Student: The target is an aminoglycoside phosphotransferase domain-containing protein from leotiomyceta.

Target sequence: MERLAGAPLGRGWTQRSEASKAHLLGQLRGYVNQLRSLPRMSGQNLVAAVDGGPFLDERLPGPSGLVGPFASVKQFHTFLRSGQGPDPGHSNEVKRLLTLHDESSEDVCFTHNGLSSFNVLVDDEQVTGIIDWENAAWLPSYWEYTSAWHVNPQNMYWQDEVNKFLDAFERELEMEKLRRQHFGDY

Starting minibinder: MSILELMLIAMKVDIDPSDPRAPYKALKRFISGFTSGEVRVYYGEDGVLVARTLEPLDPETGYYLVAELVYDEETDEYEVVARLERREEE

Computed backbone of the complex, before any changes:
């Protein structure tokens, strides 16, 4: 890997002026928009590693950290629920999750899947790159937002900053909160 | 500044040392996730193996996908590093 210049965006973030923050977040929004515009080769499993195979994500349910591939977002959602479908014995929250999953789009984007303030590199007023692509995969279109929102629970300000460089998926954020609460042991 | 418009993806890959074509296969496999189009594979001036789409990923924008196989001495691992490039000759 060629060395990327810069230090993590989160280092010294709260000391930056609002104009500096806005400038850097605008650059990061541009980077993410390019990523989200990458075309998908047809005929591949819809949720998968770049080449259609299993992808790595140790934060998802299951024993190995290898996930998928899945032919559809619906299959991926079923995996996230440990294979469970409708059942009269489910709590109201799990029934709501099932409804949200059932209504979800099948759209996918190539997704970094780990956008924390530590994985964005900055040199002065310039975003120089994004690192730590080990979890990158073709994932549901909402996944970049919901995963970034959850990635740094100890970073009190990052959730607000995520809303400034990613398009928000508020309904799917609720969906992912329910999924993590009921099925998201890692 | 156009850094925000120049995506960099860097993903670890396993290179089978017993297969002399493994570097070539790794680059082609990576690009196959984005396009079924023809890919040119060559060594750049720095000796790095490069794969480049022959046609733009999107004819409207004119951007080509370029992937390099990079060795990281600190981790003793290979990565595919990919970006979009615009051809000046167009």
């Amino acid at each position: 890997m060629e060395r990327l210049a810069g230090a993590p965006l989160g280092r010294g973030w709260t000391q930056r002026s609002e104009a500096s923050k806005a400038h850097l977040l605008g650059q990061l929004r541009g980077y993410v928009n390019q990523l989200r515009s990458l075309p998908r080769m047809s005929g591949q499993n819809l949720v998968a590693a770049v080449d259609g195979g299993p992808f790595l994500d140790e934060r998802l349910p299951g024993p190995s950290g290898l996930v998928g591939p899945f032919a559809s977002v619906k299959q991926f959602h079923t995996f996230l629920r440990s294979g469970q479908g409708p059942d009269p014995g489910h709590s109201n929250e799990v029934k709501r999750l099932l409804t949200l999953h059932d209504e979800s789009s099948e759209d996918v984007c190539f997704t970094h899947n780990g956008l924390s303030s530590f994985n964005v590199l900055v040199d002065d007023e310039q975003v120089t790159g994004i690192i730590d692509w080990e979890n990158a995969a073709w994932l549901p279109s909402y996944w970049e937002y919901t995963s970034a929102w959850h990635v740094n629970p100890q970073n009190m300000y990052w959730q607000d900053e995520v809303n400034k460089f990613l398009d928000a998926f508020e309904r799917e954020l609720e969906m992912e909160k329910l999924r993590r609460q009921h099925f998201g042991d890692y | 500044m156009s850094i925000l418009e120049l995506m960099l993806i860097a993903m670890k890959v396993d290179i089978d040392p017993s297969d002399p074509r493994a570097p070539y296969k790794a680059l082609k496999r990576f690009i196959s996730g984005f396009t079924s189009g023809e890919v040119r594979v060559y060594y750049g001036e720095d000796g790095v193996l490069v794969a480049r789409t022959l046609e733009p990923l999107d004819p409207e924008t004119g951007y080509y996908l370029v992937a390099e196989l990079v060795y990281d001495e600190e981790t003793d691992e290979y990565e595919v590093v990919a970006r979009l490039e615009r051809r000046e000759e167009e």

Tutor: Every structure and every change in binding here is a computational prediction rather than a measurement.

Student: What do Ile3Lys and Phe30Leu do to the binder?

Tutor: Computed binding drops sharply, so the starting sequence remains the working design. Binder Ile3, in a loop, only grazes target Tyr31, while Phe30, in the first helix, rests against target Val50. Leucine may cover that valine less well than a ring does, but the variant cannot be placed reliably, and either substitution could be responsible.

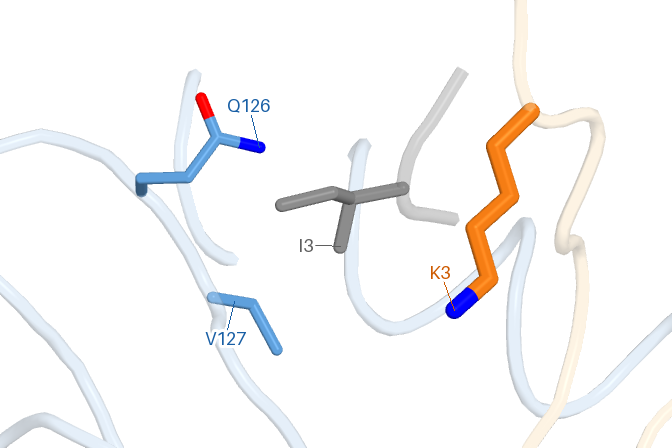
Ile3Lys overlaid on the earlier pose near target Gln126 and Val127, with the old side chain gray, the new one orange and target residues blue. Each close-up shows one of several predicted models, with close polar atoms joined by dashes; a bond that most other predictions lack is treated as absent in the text.

Student: What about Asp46Glu with Asp72Met?

Tutor: Computed binding is essentially unchanged, and neither is kept. Binder positions 46, in a loop, and 72, in the fourth strand, make no lasting contact with the target before or after, which probably explains the indifference.

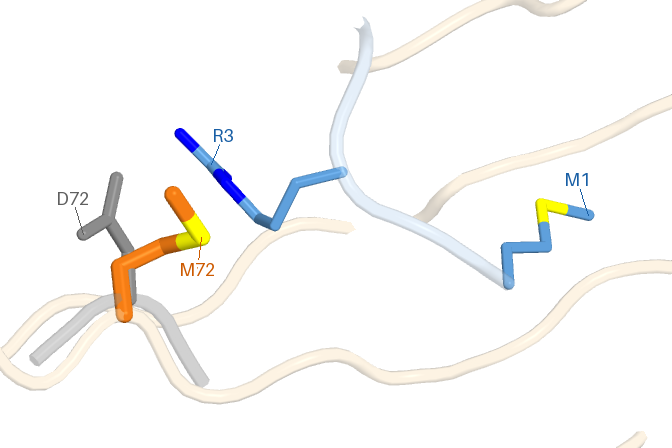
Asp72Met, with target Met1 and Arg3.

Student: How does Ile9Met fare?

Tutor: It sends computed binding far down, so isoleucine stays. From the binder's first strand, Ile9 nestles against target Leu35, Phe110 and Trp133, whereas the methionine variant has no dependable pose. Both residues are hydrophobic, which suggests that this patch also needs isoleucine's compact, branched shape.

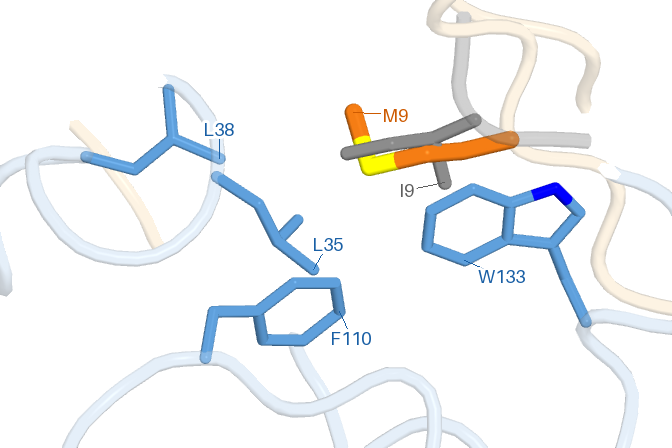
Ile9Met, with target Leu35, Leu38, Phe110 and Trp133.

Student: And Met7Leu together with Lys28Leu?

Tutor: Computed binding goes up, and this variant becomes the working design. In the binder's loop, Met7 only brushes target Tyr31, but Leu7 lies against target Gln34, Leu35 and Trp133 and makes a backbone hydrogen bond to Gln34. Meanwhile, binder Leu8 loses its backbone hydrogen bond to target Tyr31. Binder position 28, in the helix, has no stable contact either way, so a snugger fit at 7 is the likelier cause, though the substitutions are not separated.

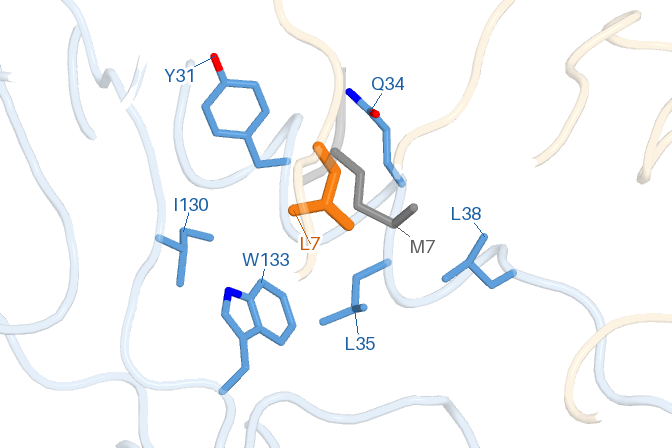
Met7Leu, with target Tyr31, Gln34, Leu35 and Trp133.

Student: What happens with Leu8Met and Ile9Thr?

Tutor: There is a large fall in computed binding, and both are discarded. In the working design, Leu8 meets target Met1, and Ile9 meets target Phe110 and Trp133; the variant's placement is uncertain. Threonine keeps the branching but would bring a hydroxyl to an aromatic patch, a plausible cost, although the change at 8 may contribute.

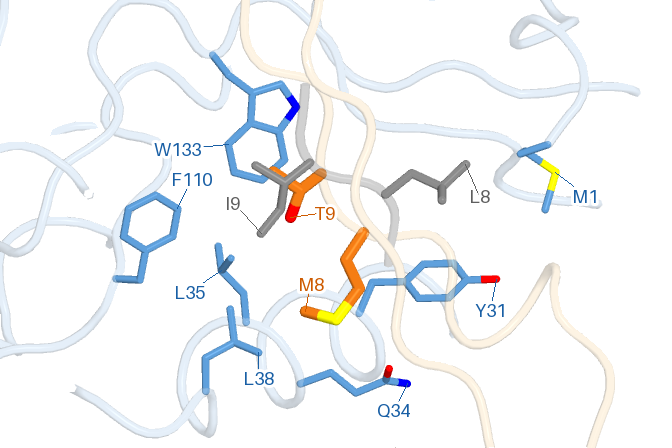
Leu8Met and Ile9Thr, with target Met1, Tyr31, Phe110 and Trp133.

Student: What comes of Glu5Gln plus Arg29Ile?

Tutor: Computed binding goes down steeply, so the working design stands. The backbone of binder Glu5 hydrogen-bonds to target Gln34, while Gln5 holds no steady contact. On the binder's helix, Ile29 touches target Asp51 just as arginine does, but cannot complement its negative charge. Either the loosened loop or the missing charge could matter.

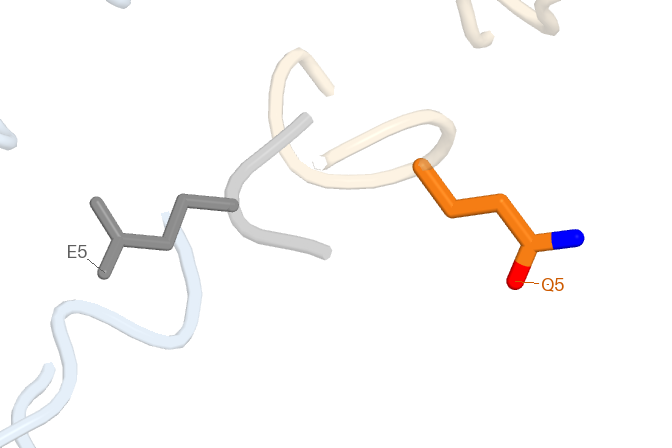
Glu5Gln, with the old binder overlaid on the new pose.

Student: How about Leu4Asp and Ala10Gly?

Tutor: This pair lowers computed binding and is dropped. Binder position 4 has no persistent contact in either form, and position 10 just skims target Trp133 in both. The binder even gains contacts: Leu6 makes a backbone hydrogen bond to target Tyr31, Leu7 leans on that tyrosine, and Phe34 reaches target Phe110. The contacts don't explain the decline, though glycine might destabilize the first strand.

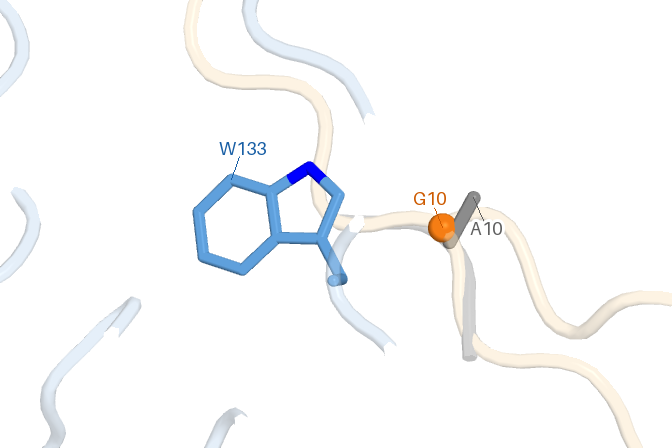
Ala10Gly, with target Trp133.

Student: What is the effect of Gly33Lys with Phe34Pro?

Tutor: Computed binding plunges, and neither carries forward. Binder Gly33 shares a backbone-to-backbone hydrogen bond with target Met41, and binder Phe34 sits against target Leu38, Val50 and Trp138. No trustworthy pose emerges for the variant. Proline removes the aromatic ring and may distort the helix, while lysine may crowd the close approach that glycine allows.

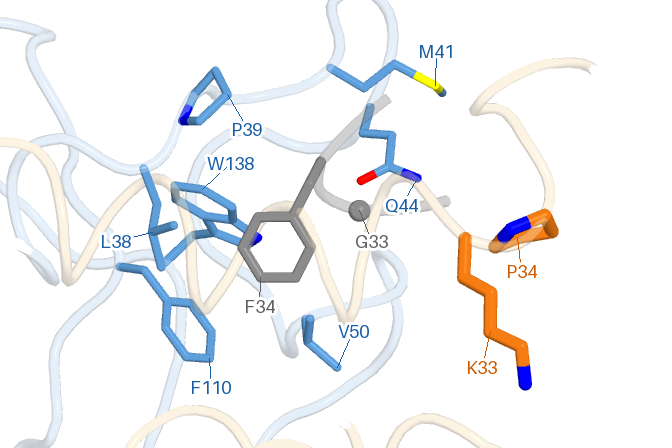
Gly33Lys and Phe34Pro overlaid on the earlier pose, with target Leu38, Met41, Val50 and Trp138.

Student: And Phe34Met with Leu84Ala?

Tutor: Computed binding ends up far lower, so both are set aside. Binder Phe34 and Leu84, the latter in the fifth strand, both press on target Leu38. The variant has no reliable placement, but replacing a flat ring and shortening a leucine could each strip hydrophobic cover from that area.

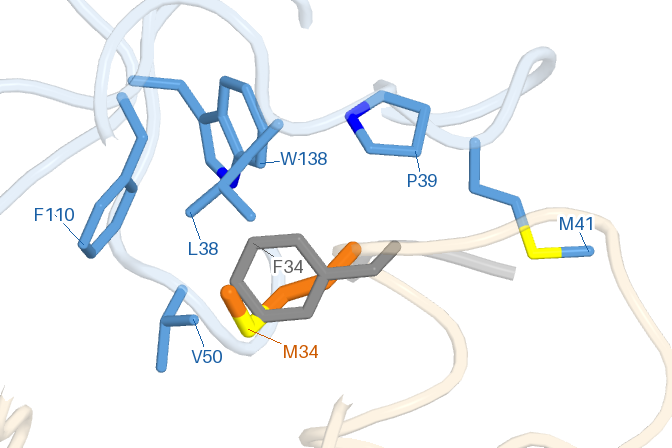
Phe34Met, with target Leu38, Val50, Phe110 and Trp138.

Student: Where do Glu5His and Phe30Val lead?

Tutor: To a large drop in computed binding, leaving the working design as it is. Binder His5 lacks the backbone hydrogen bond to target Gln34 and only grazes target Tyr31, while the shorter Val30 scarcely reaches target Val50. Binder Met11 also loses target Ala136, although Phe34 gains target Phe110. Both substituted sites lose contact, so the blame may be shared.

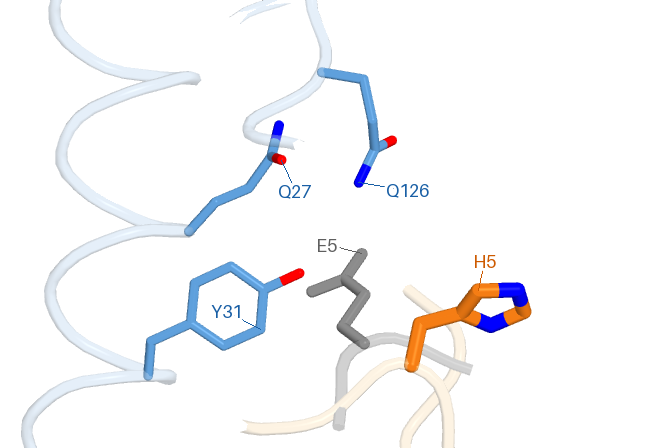
Glu5His, with target Gln27, Tyr31 and Gln126.

Student: What does Thr35Met do?

Tutor: Computed binding falls a long way, and threonine is retained. Binder Thr35, in a loop, has only slight contact with target Met41, yet the variant cannot be positioned with confidence. So faint a contact doesn't account for the loss; perhaps threonine helps shape the loop following the helix.

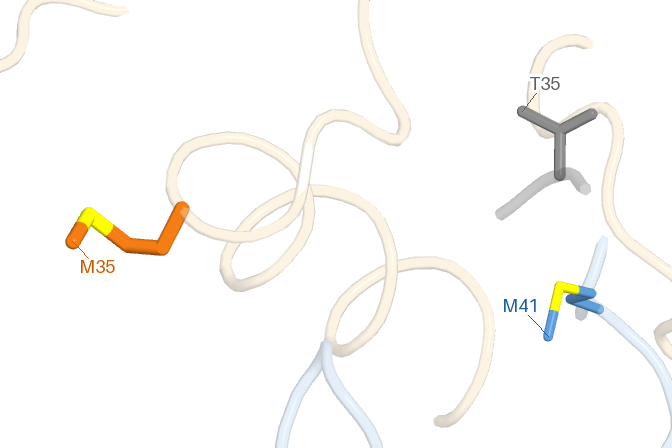
Thr35Met overlaid on the earlier pose, with target Met41.

Student: What about Phe34Lys?

Tutor: It takes computed binding down heavily and is not adopted. The binder's ring normally lies among target Leu38, Val50 and Trp138, and with lysine there is no convincing pose. This single substitution shows that the position matters, probably because a flexible, charged side chain is a poor match for those nonpolar neighbors.

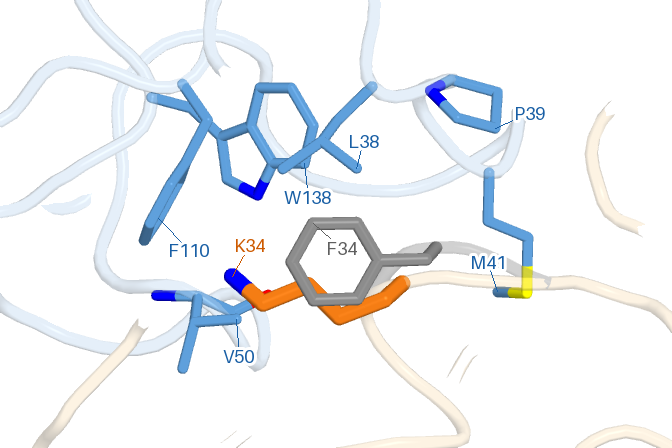
Phe34Lys overlaid on the earlier pose, with target Leu38, Val50, Phe110 and Trp138.

Student: How do Glu5Pro and Asp76Gly turn out?

Tutor: Computed binding rises, and both join the working design. Binder Pro5 keeps the backbone hydrogen bond to target Gln34 and adds packing against target Tyr31. Proline often sits well on aromatic rings and may also steady the loop. Binder position 76, in the fifth strand, has no regular contact before or after, so proline is the likelier contributor, though it is never tried alone.

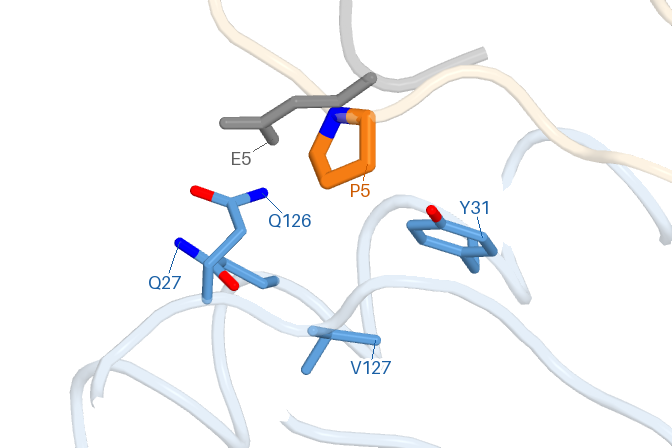
Glu5Pro, with target Gln27, Tyr31, Gln126 and Val127.

Student: And Phe34Trp?

Tutor: Computed binding goes down by a wide margin, so phenylalanine stays. Binder Phe34 now contacts target Leu38, Val50, Phe110 and Trp138, and tryptophan touches the same residues, so the contacts alone offer no explanation. Taken with the lysine result, this suggests a site sensitive to size and shape as well as polarity.

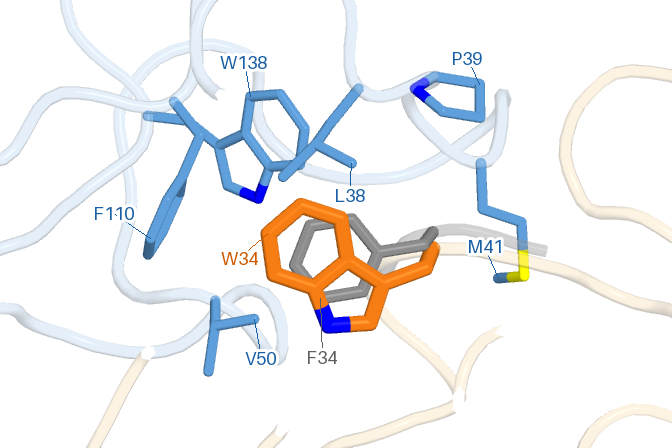
Phe34Trp, with target Leu38, Val50, Phe110 and Trp138.

Student: What follows from Ala10Ser and Val70Ile?

Tutor: Computed binding holds about level, and the pair is left out. Binder Ser10 skims target Trp133 as alanine does. In the binder's fourth strand, Val70 rests on target Met1 whereas Ile70 only brushes it, and binder Leu84 gains contact with target Gln34. These shifts may be unimportant or may cancel.

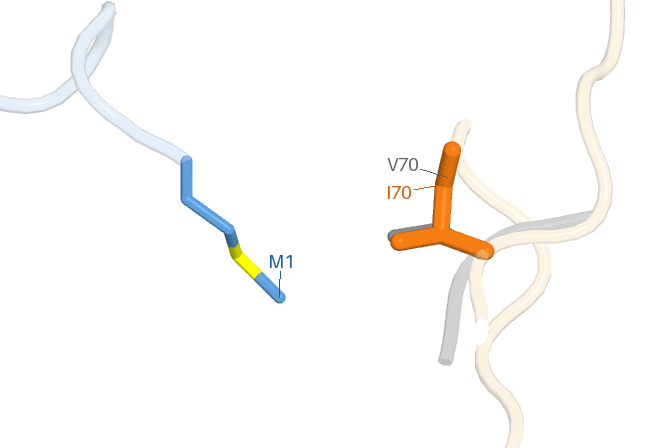
Val70Ile, with target Met1.

Student: What happens with Leu8Val?

Tutor: Computed binding goes up, and valine enters the working design. Binder Leu8 is by now only glancing off target Ile130 and Trp133, while Val8 restores the backbone hydrogen bond to target Tyr31. Valine favors strand conformations, so it may help by positioning the backbone. Binder Leu84 also picks up target Gln34, but that contact brings no net gain in the preceding variant.

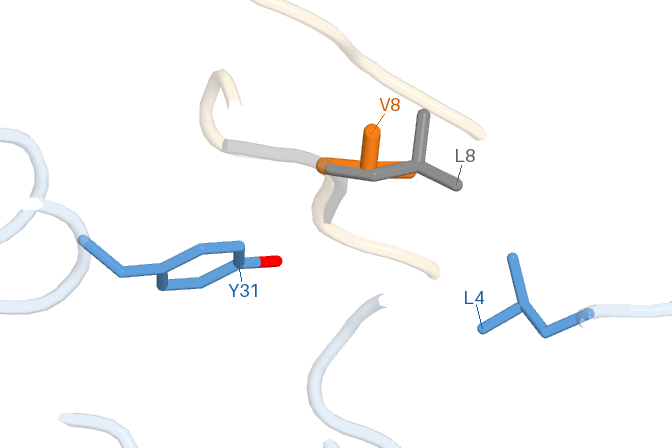
Leu8Val, with target Leu4 and Tyr31.

Student: Which design is best overall?

Tutor: The one carrying Glu5Pro, Met7Leu, Leu8Val, Lys28Leu and Asp76Gly. Its computed binding is far above that of the start, and its interface is predicted with confidence.

Its sequence: MSILPLLVIAMKVDIDPSDPRAPYKALLRFISGFTSGEVRVYYGEDGVLVARTLEPLDPETGYYLVAELVYDEETGEYEVVARLERREEE

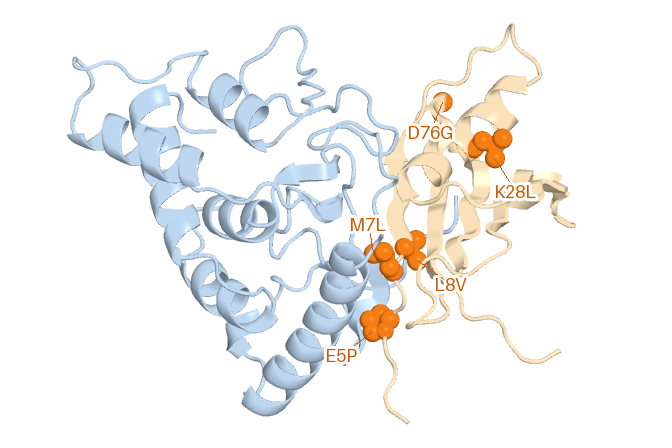
The whole final complex, with the target pale blue, the binder pale orange and side chains that differ from the start as orange spheres.

Student: So what does this target want from a binder?

Tutor: The predictions favor closely fitted hydrophobic side chains. The clearest cases are binder Ile9, against target Phe110 and Trp133, and binder Phe34, against target Leu38, Val50, Phe110 and Trp138. Along the target helix bearing Tyr31 and Gln34, they favor binder Pro5, Leu7 and Val8, which all make backbone hydrogen bonds, with the first two adding packing. Of these three, only valine's benefit is shown in isolation.

They also support keeping binder Phe30 on target Val50, the small Gly33 beside target Met41, and the positive Arg29 in a salt bridge with target Asp51, although that evidence comes from paired substitutions. To preserve computed binding, avoid methionine at binder positions 9 and 35 and lysine or tryptophan at 34, and be wary of threonine at 9, glutamine or histidine at 5, and smaller side chains at 30. At the main hydrophobic sites, shape appears to matter along with nonpolar character.